User: An aspartate on a helix of the target, the antitoxin Xre/MbcA/ParS-like toxin-binding domain-containing protein, takes hydrogen bonds from both the framework and CDR3 of this nanobody. How should I read the interface around it?

Target: MQKMNLEDRIALTRAVVGLLDSWGVGAAGQIALLALPAGTRPGAVRQFRQNTAFPESEQVMERIEHLIGIADALRTSYPRNAHMGNIWMNRTNHRFDDRTPLAAMLEDGLGGIIAVRTHLDCAYDWYISGSDGASR

Starting nanobody: QVQLQESGGGLVQPGGSLRLSCAASGSISGAFFMGWYRQDPGKGRELVALIIKNFLTSYAGSVKGRFTISRDNAKNTVYLEMSSLKPEDTAVYYCNAQRRRPSGSYESFWGQGTQVTVSS

The two are predicted to dock like this:
């Protein structure tokens, strides 16, 4: 078995930055969501977008897996509107104390990221059951 | 155990198109990402395109805008749609799948390769 090679890590890094860009997350927000090391400067995000891999860290990989899981859940929940998930991320939601889901993730860290993912899983189950009388 | 087999290679004129397919035996549902690599004679193997889960993609700069990777878990198949082909795209193309282990290491599966030749 082997570690992911540098070329693959760079490709993953670019894909993750592109995802967060599509949610409208600025450089400081991306650093926070990914749990990048203390002292990481916003300029590093430009390098990650180009050809520099994230540091190897289990904490960073955990954040990546959760964020990709959220993106996949949004894609699944809104299969006919590729932009609806990004709109959802940036609208206030009473489930998150009238914050946007993005704000909840930025403010509450890993716990906020997990709460957003859990909400998306529950909302999908609720919608499928036909018991959803409220907007999603 | 995942085994990968590529198909769809061949000879094409510059500006032409090809679709590569990578059929997997066994389940690829556990794969973190799948990708296409290529290798010129006498050179190292380079990443062409990567797909993470079933939707998030990344491309080498030299193919961005011309190539599209996709994955169909129901058919156990990964595709590479290649358009606007250039002589420098001539290479053996390999399919790869990588699965993350709890230890943090990756288990990698490779196909045998399919030749793509773009005549100048």
């Amino acid at each position: 078995m082997q570690k992911m090679n540098l070329e693959d890590r760079i490709a993953l890094t670019r894909a993750v930055v592109g995802l967060l860009d599509s949610w409208g997350v600025g450089a400081a927000g991306q650093i926070a969501l990914l749990a990048l090391p203390a002292g990481t400067r916003p300029g590093a995000v430009r390098q990650f977008r180009q050809n520099t891999a994230f540091p190897e860290s289990e904490q960073v990989m955990e954040r990546i897996e959760h964020l990709i899981g959220i993106a996949d859940a949004l894609r699944t929940s809104y299969p006919r509107n590729a932009h609806m998930g990004n709109i959802w991320m940036n609208r206030t939601n009473h489930r998150f104390d009238d914050r946007t889901p993005l704000a909840a993730m930025l403010e509450d860290g890993l716990g906020g990221i997990i709460a957003v993912r859990t909400h998306l899983d529950c909302a999908y189950d609720w919608y499928i059951s036909g018991s959803d009388g409220a907007s999603r | 155990q995942v085994q990968l087999q590529e198909s769809g290679g061949g000879l094409v004129q510059p500006g032409g198109s090809l679709r590569l397919s990578c059929a997997a035996s066994g389940s690829i549902s556990g794969a973190f990402f799948m990708g296409w690599y290529r290798q010129d004679p006498g050179k190292g193997r380079e990443l062409v395109a990567l797909i993470i889960k079933n939707f998030l993609t990344s491309y080498a700069g030299s193919v961005k805008g011309r190539f599209t990777i996709s994955r169909d878990n129901a058919k156990n198949t990964v595709y590479l749609e290649m358009s606007s082909l250039k002589p420098e795209d001539t290479a053996v193309y390999y399919c790869n799948a990588q699965r993350r282990r709890p230890s943090g290491s990756y288990e990698s599966f490779w196909g045998q390769g399919t030749q793509v030749t773009v005549s100048s």

Advisor: As a model, since all structures and binding outcomes here are computed rather than measured. Numbering is sequential along each chain, not an antibody scheme. Replacements are always in the nanobody, and the residues they touch are the target's.

User: Phe32 rests on Met61, Phe33 on Met4 and Asp8, and Ser58 hydrogen-bonds to Ala11's backbone. What do F32D, F33Y and S58M do?

Advisor: Predicted affinity is far lower, with no reliable placement on the target. Putting a charge against nonpolar Met61 may contribute.

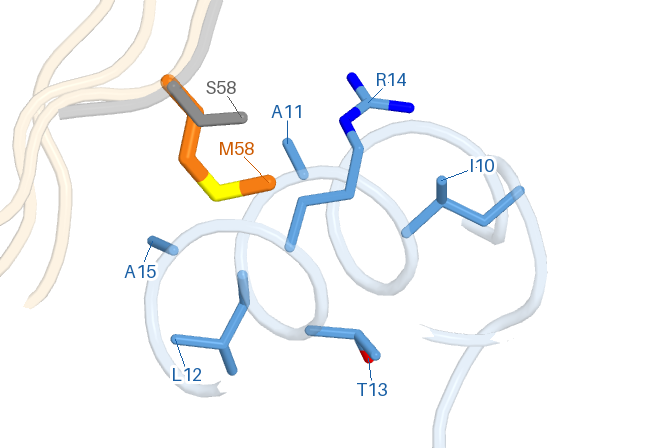
S58M overlaid on the earlier pose near Ala11 and Arg14, with the old side chain gray, the new orange and target residues blue. Each close-up shows one of several predicted models, with close polar atoms joined by dashes; only those that persist from model to model count as bonds in the text.

User: Leu50 touches Ala11, Ile52 touches Leu12, and Tyr106 lies on Met4 while pairing backbones with Gln2. What about L50Y, I52Y and Y106L?

Advisor: This design has much lower predicted affinity and an uncertain pose. The tyrosines may be too bulky against this helix.

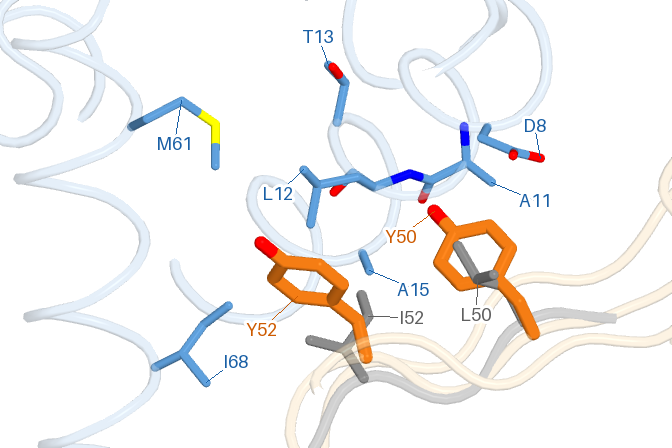
I52Y and L50Y overlaid on the earlier pose near target Ala11 and Leu12.

User: And F33Q, F55L and S105I? Phe33 meets Met4 and Asp8, Phe55 covers Ile68, Ala71, Asp72 and Arg75, and Ser105 grazes Met1 and Gln2.

Advisor: Predicted affinity is far lower. Ile105 reaches Met1, but Gln33 only brushes its partners and Leu55 keeps just Ala71 and Arg75, suggesting a net loss of packing.

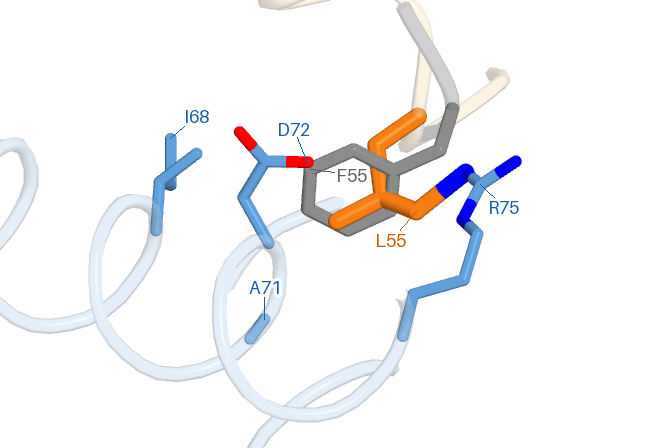
F55L beside target Ile68, Ala71, Asp72 and Arg75.

User: Asn54 in CDR2 just reaches Arg75. What does N54Q do?

Advisor: Predicted affinity is higher, making this the best design so far, and N54Q carries forward. Gln54 settles against Asp72, probably through its extra methylene's reach, although the nanobody's Phe55 leaves Ala71.

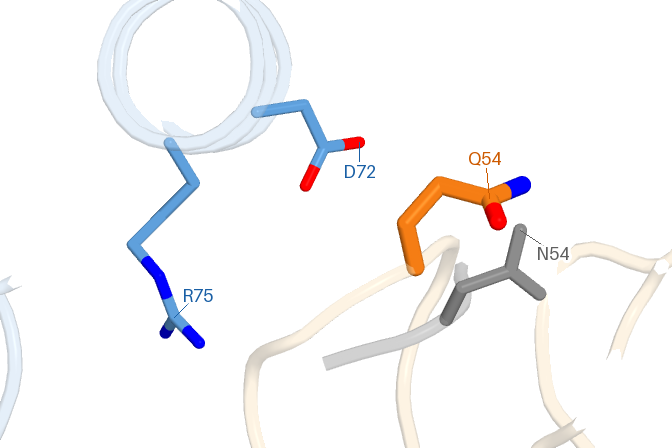
N54Q beside target Asp72 and Arg75.

User: Leu56 sits against Ala15 and Ile68, and Tyr106 against Gln2 and Met4. How do L56G and Y106H fare?

Advisor: They give much lower predicted affinity. Gly56 has no lasting contact, and His106 keeps its neighbours but loses the backbone hydrogen bond. Either loss could be responsible.

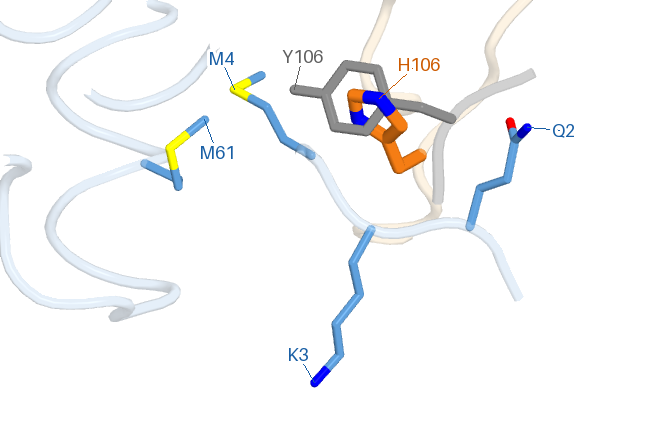
Y106H beside target Gln2 and Met4.

User: Phe32 now touches Leu12, Met61 and Glu65, while Gly104 has no regular partner. What about F32S and G104R?

Advisor: Predicted affinity is far lower. Ser32 loses hold and Arg104 only skims Glu58, probably too little to offset uncovering a hydrophobic patch.

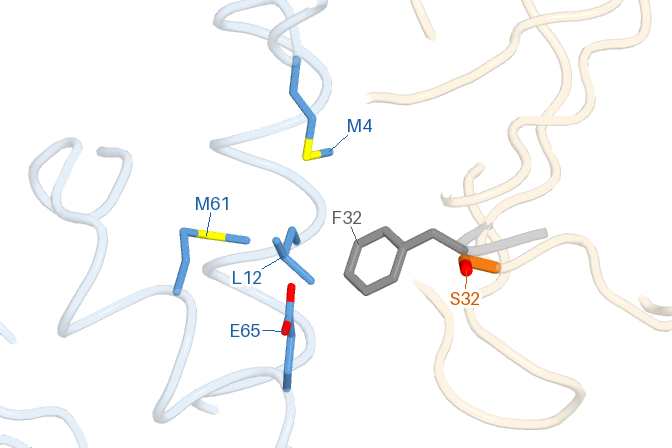
F32S beside target Leu12, Met61 and Glu65.

User: What if F33V and I52V shorten the side chains touching Met4 and Leu12, respectively?

Advisor: The result is much lower predicted affinity. Val52 keeps Leu12 and adds Ile68, but Val33 hardly reaches Met4, and the nanobody's Gln54 leaves Asp72. Valine may be too short at 33.

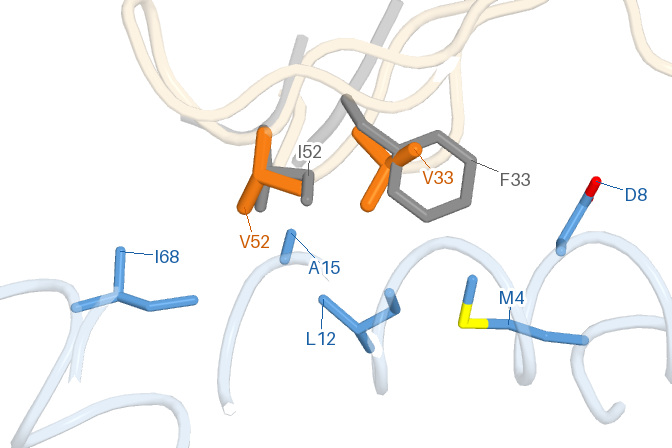
I52V and F33V beside target Met4, Leu12 and Ile68.

User: Phe55 lies on Asp72 and Arg75, and Ser58 bonds to Ala11's backbone. What follows from F55H and S58Y?

Advisor: Predicted affinity is higher, and both join N54Q in the best design so far. His55 keeps both partners and adds a backbone hydrogen bond to Asp72. Tyr58 covers Ala11 and Arg14, hydrogen-bonding to the latter. Polar rings plausibly suit these charged surroundings, though the credit cannot be divided.

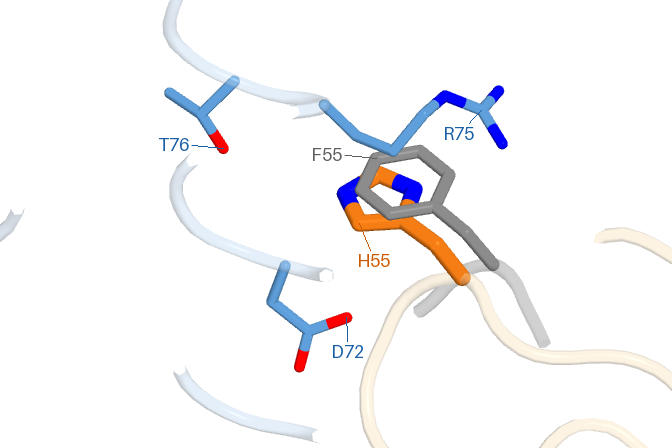
F55H beside target Asp72, Arg75 and Thr76.

User: Phe32 now contacts Met4, Leu12 and Met61, and Tyr106 still holds Gln2 and Met4. And with F32Y and Y106W?

Advisor: Predicted affinity is lower. Trp106 adds Lys3, but Tyr32 only grazes Met61, Ile64, Glu65 and Ile68. Its hydroxyl may push the ring out of its nonpolar seat.

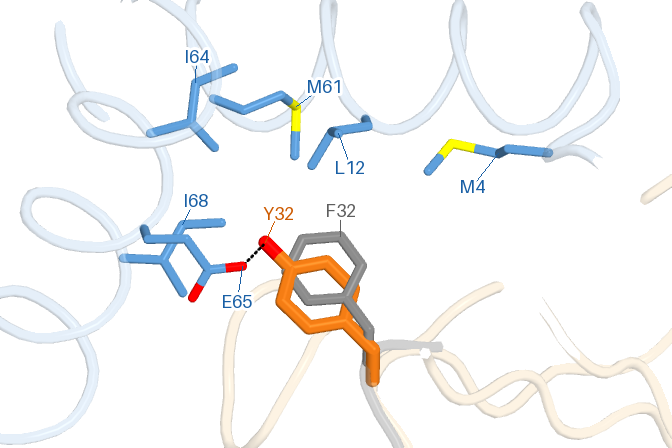
F32Y beside target Met4, Leu12 and Met61.

User: Lys53 forms a salt bridge with Glu65 and touches Ile68, near the target's positive Arg117. What about K53R, with Y106F at the Gln2 and Met4 contact?

Advisor: Predicted affinity is about the same, so neither is kept. Arg53 bridges to Asp72 instead, still near Arg117, apparently an even trade. Phe106 preserves the tyrosine's contacts.

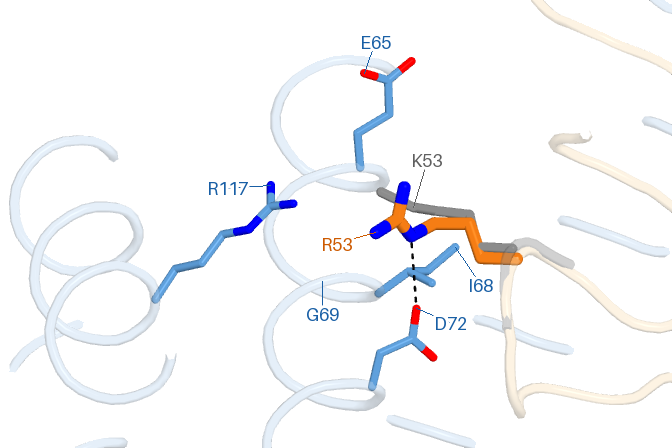
K53R beside target Glu65, Asp72 and Arg117.

User: Leu50 now brushes Ala11, Leu56 rests on Ala15 and Ile68, and Ser103 skims Met1. How about L50R, L56K and S103G?

Advisor: Predicted affinity is far lower, and no dependable pose emerges. Burying charges against nonpolar helix faces is a likely cost.

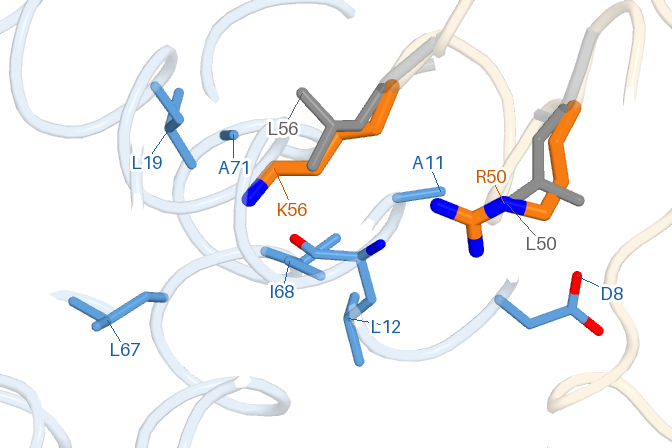
L56K and L50R overlaid on the earlier pose near target Ala11 and Ile68.

User: What does Y106F do alone, where the tyrosine meets Gln2 and Met4?

Advisor: It leaves predicted affinity essentially unchanged, and Tyr106 stays. The backbone bond and Met4 contact survive, so the hydroxyl appears dispensable.

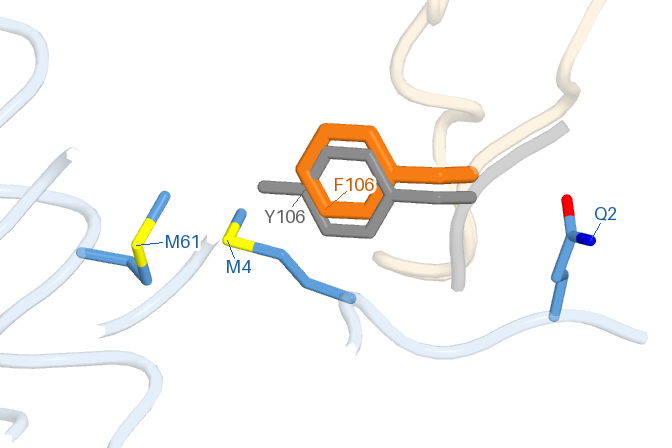
Y106F beside target Gln2, Met4 and Met61.

User: And L56Y at the Ala15 and Ile68 contact, with Y106T at Gln2 and Met4?

Advisor: Predicted affinity is much lower, with the pose unresolved. Tyr56 may crowd the helices, or Thr106 may cover Met4 poorly.

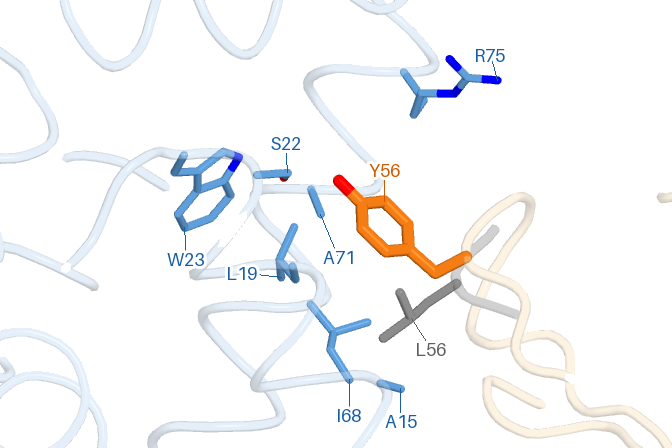
L56Y overlaid on the earlier pose near target Ala15, Leu19 and Ile68.

User: His55 engages Asp72 and Arg75, and Ser103 lightly touches Met1. What do H55E and S103F do?

Advisor: They lower predicted affinity. Glu55 keeps the backbone bond and Arg75 but stops packing against Asp72, perhaps through charge repulsion. Phe103 merely brushes Lys3 and Glu58.

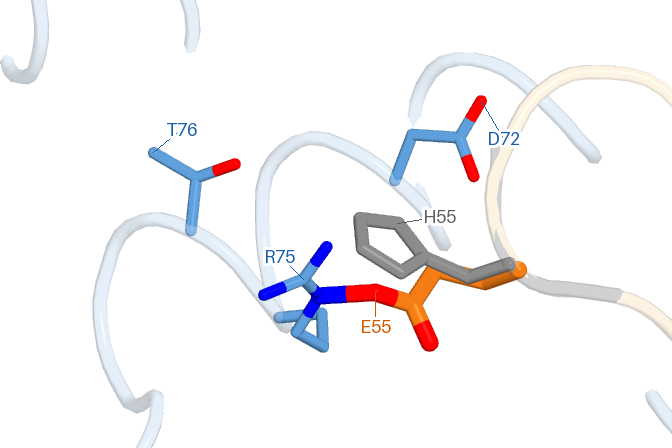
H55E beside target Asp72 and Arg75.

User: Phe33 now touches Met4, Asp8 and Leu12, Ser105 touches Met1, and Ser108 has no stable partner. What about F33L, S105L and S108K?

Advisor: Predicted affinity is higher, and all three enter the best design so far. Leu33 keeps only Met4, but Leu105 spans Met1, Gln2 and Lys3, and Lys108 hydrogen-bonds to Gln2 and Lys3's backbone. A broader grip on the target's N-terminal loop may explain the gain, though no replacement is isolated.

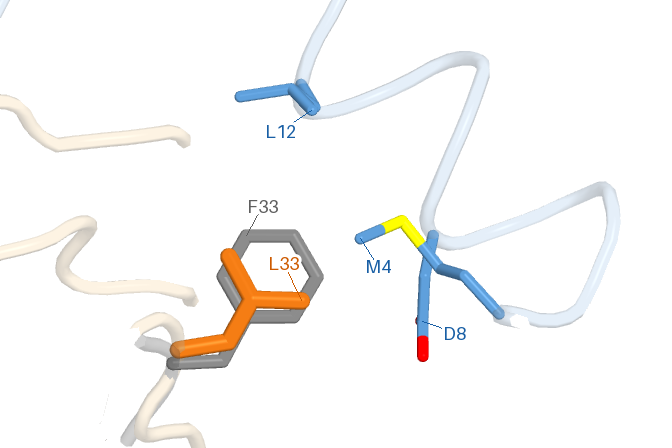
F33L beside target Met4, Asp8 and Leu12.

User: Lys53 meets Glu65 and Ile68, Arg101 lies on Met1, and Tyr106 holds Gln2 and Met4. How do K53R, R101L and Y106W compare?

Advisor: Predicted affinity holds roughly level, and none is kept. Arg53 switches its bridge to Asp72, Leu101 retains Met1, and Trp106 adds Lys3 and Met61. The contacts do not explain why the extra packing brings no gain.

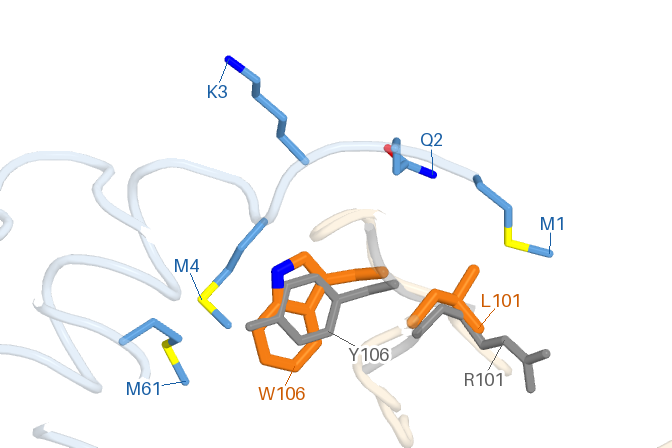
Y106W and R101L beside target Met1, Lys3, Met4 and Met61.

User: Which design is best overall?

Advisor: The one carrying F33L, N54Q, F55H, S58Y, S105L and S108K, with a confidently modelled interface and far higher predicted affinity than the start: QVQLQESGGGLVQPGGSLRLSCAASGSISGAFLMGWYRQDPGKGRELVALIIKQHLTYYAGSVKGRFTISRDNAKNTVYLEMSSLKPEDTAVYYCNAQRRRPSGLYEKFWGQGTQVTVSS

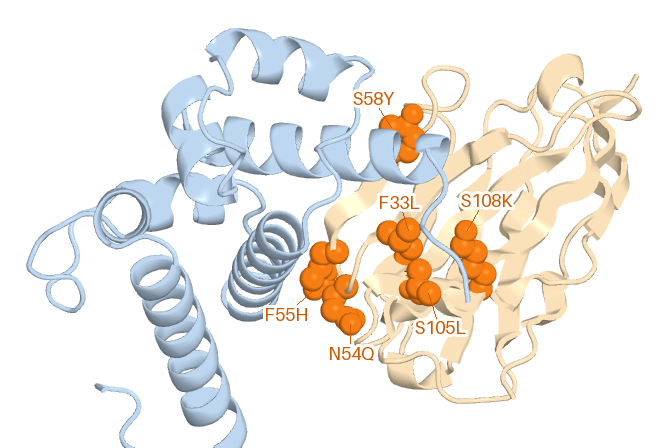
The final complex, target pale blue and nanobody pale orange, with side chains that differ from the start as orange spheres.

User: What does this target want from a binder?

Advisor: The predictions favor a hydrophobic centre, with the nanobody's Phe32 on Met4, Leu12 and Met61, Leu33 on Met4, Ile52 on Leu12, and Leu56 on Ala15 and Ile68. Around it they favor polar side chains that also pack: Gln54 and His55 at the target's Asp72, and Tyr58 at its Arg14. The target's N-terminal loop suits Leu105, Lys108 and a large aromatic ring at 106. The nanobody's Tyr37 and Gln98, never varied, hydrogen-bond to the helix aspartate, Asp8, while its Lys53 and Arg100 form salt bridges with Glu65 and Glu58.

The predictions disfavor small or polar residues at 32, valine or glutamine at 33, bulk at 50 and 52, charge at 50, an acid at 55, and glycine, lysine or tyrosine at 56. These cautions are inferences, since each comes from replacements made together.